Engineer: The site on this DUF4440 domain-containing protein mixes positively charged side chains with prolines, aromatic rings and exposed loop backbone. How does an antibody Fv satisfy them all?

The target sequence is: MPSMHDRIREDLIIKERALWTALTSADPGPAIEKLSHQEVNMIFPQTPILTLEGENKIQDAVKPPFHRFDTYSLDEVRVIIIDLMAGTVTYRVTATRGNKTYRANGSTTWQQASDGEWRIICHQETLV

The starting antibody is: VH: EVTLKESGPALVKPTQTLTLTCTFSGFSPGTGIGDAGWIRQPPGKALEWLANIHLEDKTFYNPSLKNRLTISKDTSKNQVVLTMTNMDPVDTATYYCARATYFGYDVWGQGTMVTVSS VL: DIQMTQSPSSLSASVGDRVTITCLASEDIENDLAWYQQKPGKAPKLLIYAADRLESGVPSRFSGSGSGTDYTLTISSLQPEDFATYYCQQSYGTTITFGGGTKVEIK

The predicted pose of the binder on its target:
């Protein structure tokens, strides 16, 4: 029988794929906002720390040509369970846009909110 | 830290095939050479893109030169190779290789001058 | 094929001047535009990517702007070391096209 930890791992992998699927959509901002905690921080290569509010907004960064992609593939996916309500997903990502290839190591910390939904607390990508 | 160096002949006769090699050095172990491109510049003229080669040997070519160009990688030698067939005096230029990233060509070789004359 | 029309082809300016160089794409390139600086006898150097993002180590007097088909490189206070030729470059889709270049001469 799958353990509670196995179920959390599966759920967080699905959530991580939902983030990257949103980054391949026509307008990632709304979907990423729904996936995110109100206090989320996102750190992409060569950007300031991004938030949903303030000067450096996630919604502005996830538009073409910066951080919006045509395809993605996640490899070496691992989940580190912090507790029953929090976990970190790590992986290697390869994403494409036209004639450009993006390669990074990624990590996302997810927290389950009181409504039962997992939301991003912190997300970071480092160029490979 | 990453550096690129072009090598090949300085003089080519019309109709011959040009072969240029770009050698990558200074990158972290295990990261490989990544994506690369070739750009040329005739004396006193603008930059002209020739070709790119990306992950899994996916290639992109300038449409006006596509029938004359082949780009390939030799990962065992950390090299990217460009061939250009049927050279003509108008192809006289400095040929650059450059590292292609999602953000642009961030590292360039110093360039190699290729003169095409009889 | 996407054409890039860069203007002016050359300009002369004094140290301290604000310099503006424009690049017009033949179709919407969705901010897939880079700017390069090339000094005589040297390889080009990346200044700006994604239309308005400054490459690491590039002085803050350089800035990029624009969207759609119209893009601009601005040097807010021209320095003697900014004598160079500047190129825009589109990378939308599967092709890459450079503009014709703008030679900046310092009076």
């Amino acid at each position: 029988m799958p353990s509670m930890h196995d179920r959390i791992r599966e759920d967080l992998i699905i959530k991580e794929r939902a983030l990257w699927t949103a980054l391949t959509s026509a307008d990632p901002g709304p979907a990423i906002e729904k996936l995110s905690h109100q206090e989320v921080n996102m750190i992409f290569p060569q950007t300031p720390i991004l938030t949903l509010e303030g000067e450096n907004k996630i919604q502005d960064a996830v538009k073409p040509p910066f951080h919006r992609f045509d395809t993605y593939s996640l490899d070496e996916v691992r989940v580190i369970i912090i507790d029953l309500m929090a976990g970190t997903v790590t992986y290697r990502v390869t994403a494409t846009r036209g004639n450009k290839t993006y390669r990074a190591n990624g990590s996302t910390t997810w927290q389950q909110a009181s409504d039962g939904e997992w939301r991003i607390i912190c997300h970071q990508e480092t160029l490979v | 830290e990453v550096t690129l160096k072009e090598s090949g002949p300085a003089l080519v006769k019309p109709t011959q095939t040009l072969t240029l090699t770009c050698t990558f050095s200074g990158f972290s172990p295990g990261t490989g050479i990544g994506d690369a491109g070739w750009i040329r510049q005739p004396p006193g003229k603008a930059l002209e893109w020739l070709a790119n080669i990306h992950l899994e040997d996916k290639t992109f070519y300038n449409p006006s030169l596509k029938n004359r160009l082949t780009i390939s990688k030799d990962t065992s030698k950390n090299q990217v190779v460009l061939t250009m067939t049927n050279m003509d005096p108008v192809d006289t230029a400095t040929y650059y290789c450059a590292r292609a990233t999602y953000f642009g060509y961030d590292v360039w070789g110093q360039g190699t001058m290729v003169t095409v004359s009889s | 094929d996407i054409q890039m029309t860069q203007s002016p082809s050359s300009l002369s300016a004094s140290v301290g001047d604000r310099v503006t160089i424009t690049c017009l794409a033949s179709e919407d390139i969705e901010n897939d535009l880079a700017w390069y600086q090339q000094k005589p006898g040297k390889a080009p150097k990346l200044l700006i990517y994604a239309a308005d993002r400054l490459e690491s180590g590039v002085p803050s007097r350089f800035s990029g702007s624009g969207s759609g088909t119209d893009y601009t490189l601005t040097i807010s206070s021209l320095q003697p070391e900014d004598f160079a030729t500047y190129y825009c470059q589109q990378s939308y889709g599967t092709t890459i096209t450079f503009g014709g270049g703008t030679k900046v001469e310092i009076k």

Analyst: The structures and outcomes here all come from computation, not from experiment. Numbering is sequential along each chain, and antibody residues are marked heavy or light.

Engineer: The first candidate has two light replacements, E to D at positions 30 and 55. Light E30 forms a salt bridge with target R97, and light E55 grazes target Q46. Does the pair raise, lower or preserve binding?

Analyst: It lowers predicted binding. Light D55 gains a hydrogen bond to target Q46, but light D30 loses the bridge. Aspartate's shorter reach may be the cause, though neither replacement is tested alone.

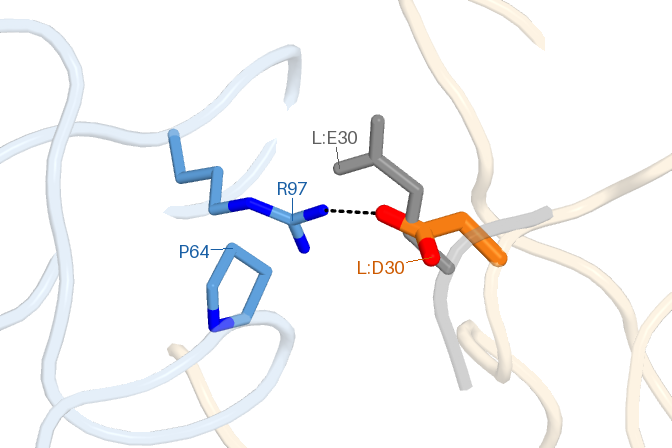
Light E to D at position 30, with the old side chain gray, the new one orange, and target P64 and R97 blue. In every panel, a dashed line is a polar contact in that particular model; the text counts only contacts that most of the models share.

Engineer: Light A50 just reaches target P65. Does A to V at position 50 impair binding?

Analyst: Yes, modelled binding is impaired. Valine rests against P65, while light CDR3 loses backbone hydrogen bonds to target N99 and K100. Its branched shape may nudge the light chain out of place.

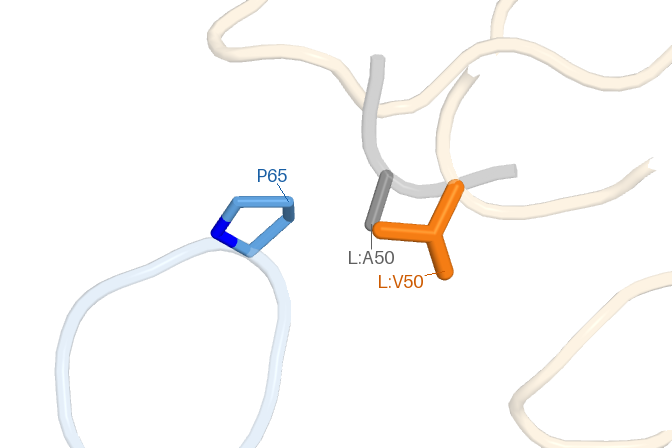
Light A to V at position 50, beside target P65.

Engineer: Heavy D35 hydrogen-bonds to target T101, and heavy L55 skims target T94 and R103. Which way does affinity move with D to L at position 35 and L to N at position 55?

Analyst: Sharply downward in the prediction. No reliable binding arrangement emerges, so contacts cannot explain the loss or divide the blame.

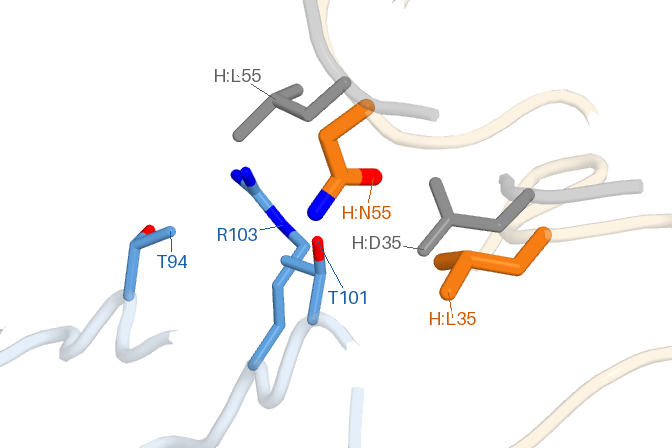
Heavy D to L at position 35 and L to N at position 55, with target T94, T101 and R103.

Engineer: Would heavy L to E at position 55 alone, beside the same target T94 and R103, tighten or loosen the grip?

Analyst: It is predicted to tighten it, and this becomes the baseline. Glutamate lies against target R103 and forms a salt bridge that leucine cannot. That likely outweighs the lost hydrogen bond between heavy D35 and target T101.

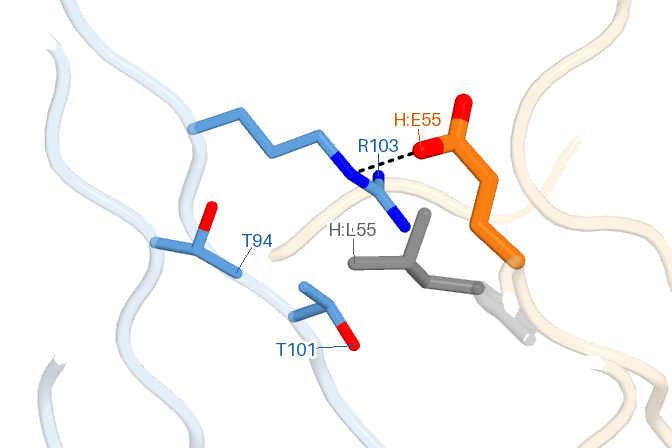
Heavy L to E at position 55, with target T94, T101 and R103.

Engineer: Light D32 touches target P65 and pairs with the charges of R97 and K100. What does D to G at position 32 do to binding?

Analyst: It roughly preserves computed binding, and the baseline stays. However, the antibody sits differently, with glycine just brushing target L84, so this does not show that the bridges are dispensable in the original arrangement.

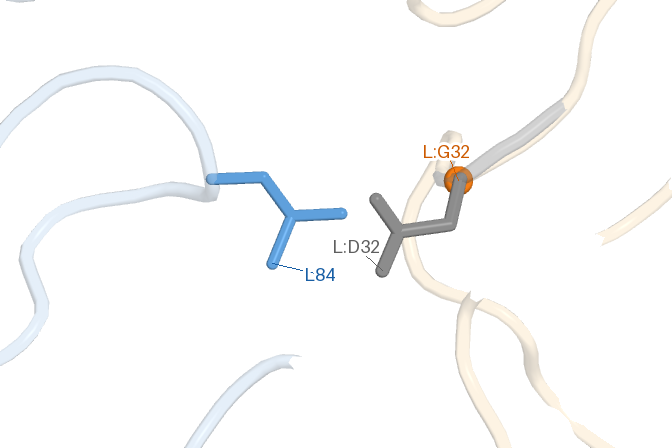
Light D to G at position 32, near target L84, with the old binder laid onto the new pose.

Engineer: Heavy F103 rests against target F66 and L127. Does F to M at position 103 impair binding?

Analyst: Yes, severely, by prediction. Methionine only grazes target Q46 and L127, and several light CDR3 backbone bonds disappear. A flexible chain probably cannot replace the ring's broad hydrophobic face.

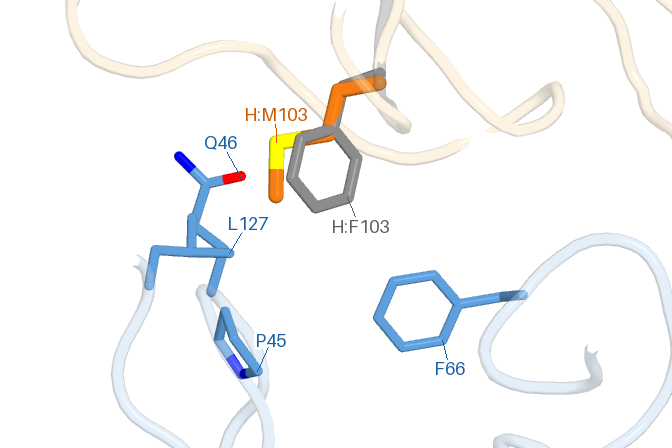
Heavy F to M at position 103, with target P45, Q46, F66 and L127.

Engineer: Heavy Y102 hydrogen-bonds to the target backbone at P65 and R68, and nestles among target F66, F69, R97, K100, T101 and Y102. Where does affinity go with heavy Y to S at position 102?

Analyst: Predicted affinity falls steeply, and the antibody has no dependable placement. Serine keeps a hydroxyl but presumably lacks the bulk to fill the pocket and the length to reach that backbone.

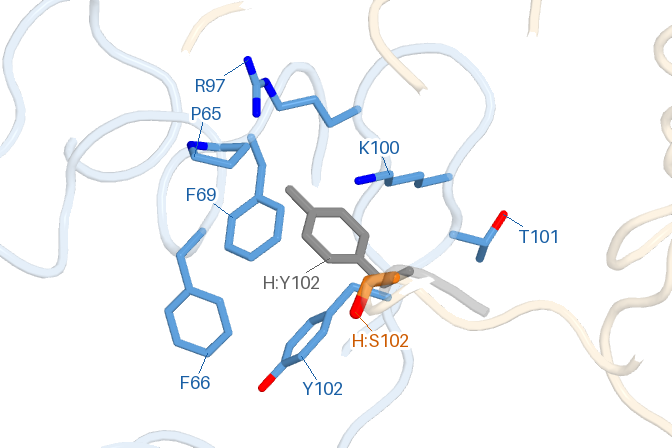
Heavy Y to S at position 102, with target P65, F66, F69, R97, K100, T101 and Y102.

Engineer: Light I96 leans on target N99. Would I to D at position 96 tighten or loosen the grip?

Analyst: Neither, the prediction suggests, so the baseline keeps isoleucine. Aspartate hardly reaches N99, and nearby backbone bonds rearrange. The isoleucine contact seems to contribute little.

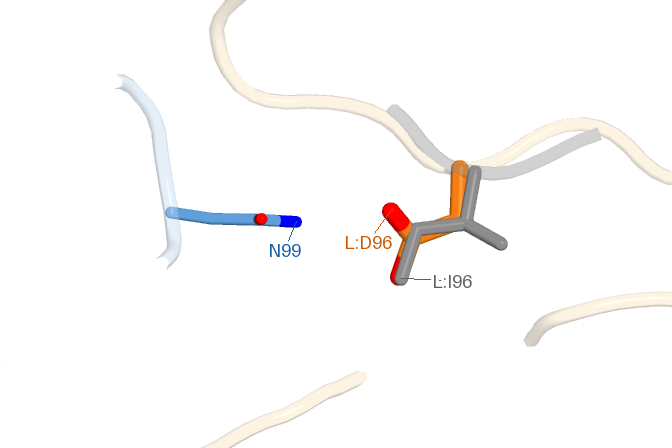
Light I to D at position 96, beside target N99.

Engineer: Light S91 hydrogen-bonds to target K100 through both side chain and backbone. Does S to D at position 91 raise, lower or preserve binding?

Analyst: It raises modelled binding and joins the baseline. Aspartate presses against K100 and forms a salt bridge, probably suiting the lysine better than a neutral hydroxyl does.

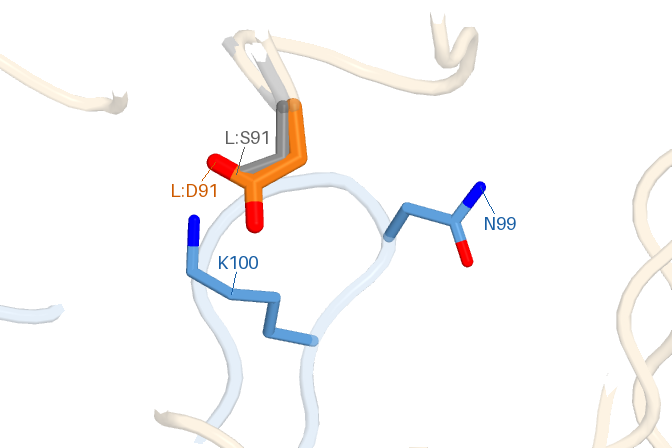
Light S to D at position 91, with target N99 and K100.

Engineer: In this baseline, heavy Y102 bonds to the backbone of target P65, and its neighbours include target F69, R97 and K100. Does Y to E at position 102 impair binding?

Analyst: Yes, the predicted loss is large, with no trustworthy structure of the complex. Even beside two positive residues, a negative charge apparently cannot substitute for the aromatic ring.

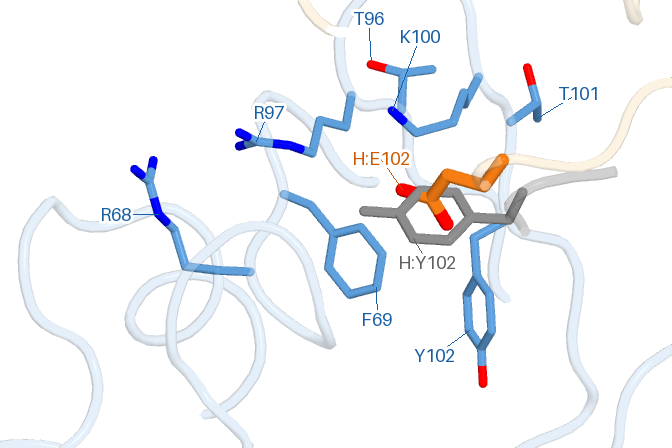
Heavy Y to E at position 102, laid onto the earlier design's pose, with target F69, R97, K100 and Y102.

Engineer: Heavy N52 hydrogen-bonds to target N99, and light N31 sits against target P65. Which way does affinity move with heavy N to L at position 52 and light N to G at position 31?

Analyst: Upward, as computed, and both enter the baseline. Leucine lies against N99, while glycine largely lets go of P65. Heavy Y102 shifts its hydrogen bond to the backbone of target F66, and light CDR3 rearranges its bonds to N99. The loops may settle better, but neither replacement can take sole credit.

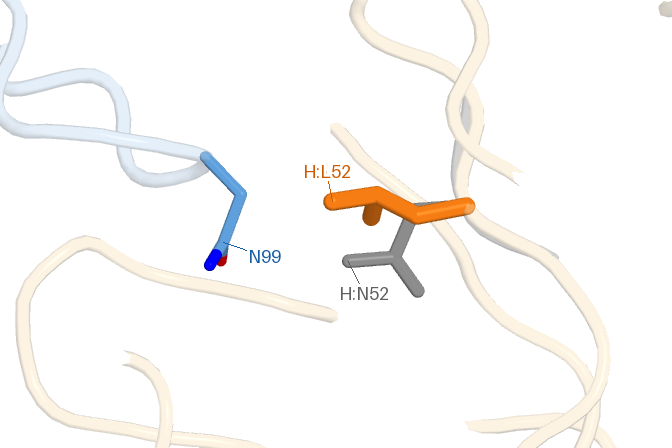
Heavy N to L at position 52, beside target N99.

Engineer: Light A50 now contacts target P65 and F66, and light R53 also meets F66. Would A to F at position 50 with R to W at position 53 tighten or loosen the grip?

Analyst: Tighten it, in the prediction, and both carry forward. Phenylalanine covers target P65 and F66, and tryptophan spans target Q46, T47 and F66. Heavy Y102 and F103 also close onto F66, although light Y49 loses its hydrogen bond to Q46. The pair probably helps by surrounding a hydrophobic patch with rings.

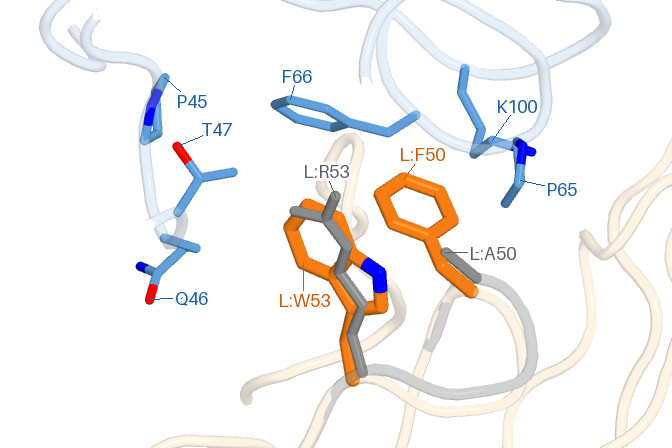
Light A to F at position 50 and R to W at position 53, with target Q46, T47, P65 and F66.

Engineer: Light Y49 now skims target Q46, while light F50 covers target P65 and F66. What do Y to F at position 49 and F to K at position 50 do to binding?

Analyst: They greatly lower predicted binding. Light F49 rests on Q46, and light K50 still touches the patch but brings positive charge near target R97 and K100. Repulsion is a plausible cause, though the lysine is not tested alone.

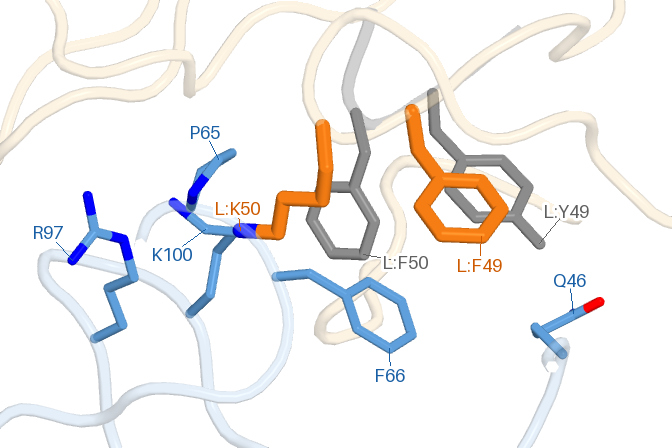
Light Y to F at position 49 and F to K at position 50, with target Q46, P65, F66, R97 and K100.

Engineer: Light I96 still leans on target N99. Does I to V at position 96 impair binding?

Analyst: No, computed binding is about the same, and the baseline stays. Valine makes only faint contact with N99, while light T95 gains a backbone bond to it. As with aspartate, the position appears tolerant.

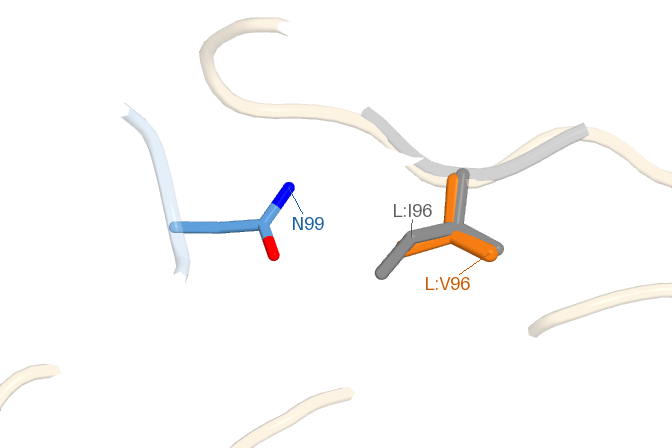
Light I to V at position 96, beside target N99.

Engineer: Which design comes out best overall?

Analyst: The one carrying heavy L52 and E55 with light G31, F50, W53 and D91. It is predicted to bind far better than the start, with a confidently modelled interface.

Its sequence is: VH: EVTLKESGPALVKPTQTLTLTCTFSGFSPGTGIGDAGWIRQPPGKALEWLALIHEEDKTFYNPSLKNRLTISKDTSKNQVVLTMTNMDPVDTATYYCARATYFGYDVWGQGTMVTVSS VL: DIQMTQSPSSLSASVGDRVTITCLASEDIEGDLAWYQQKPGKAPKLLIYFADWLESGVPSRFSGSGSGTDYTLTISSLQPEDFATYYCQQDYGTTITFGGGTKVEIK

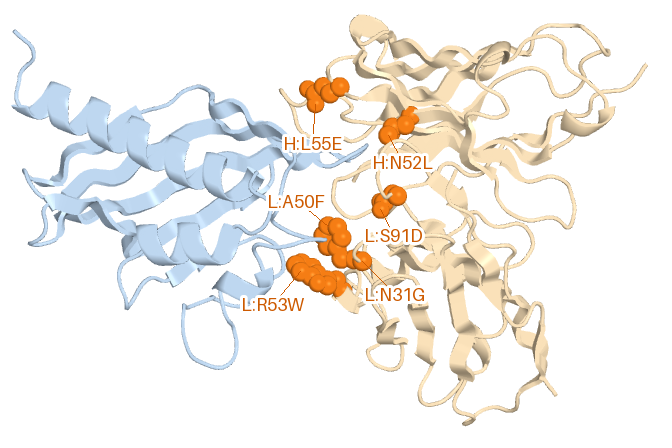
The final complex, with the target pale blue, the binder pale orange, and side chains that differ from the start as orange spheres.

Engineer: What does this target want from a binder?

Analyst: The predictions favor an aromatic core flanked by acids. Heavy Y102 fills the pocket by target F69, and heavy F103 covers target F66 and L127. Light F50 and W53, supported as a pair, extend that cover around target F66.

Among the acids, heavy E55 meets target R103, joined in the final model by heavy D35 and E56. Light D91 meets target K100, and light D32 bridges target R97 and K100. Target N99 takes backbone bonds from light CDR3 and contact from heavy L52, which is favored together with light G31. Light position 96 tolerates both alternatives tried.

The predictions argue against losing the rings at heavy 102 and 103, and against valine at light 50. Less certainly, because they come in pairs, they disfavor lysine at light 50, aspartate at light 30 and leucine at heavy 35.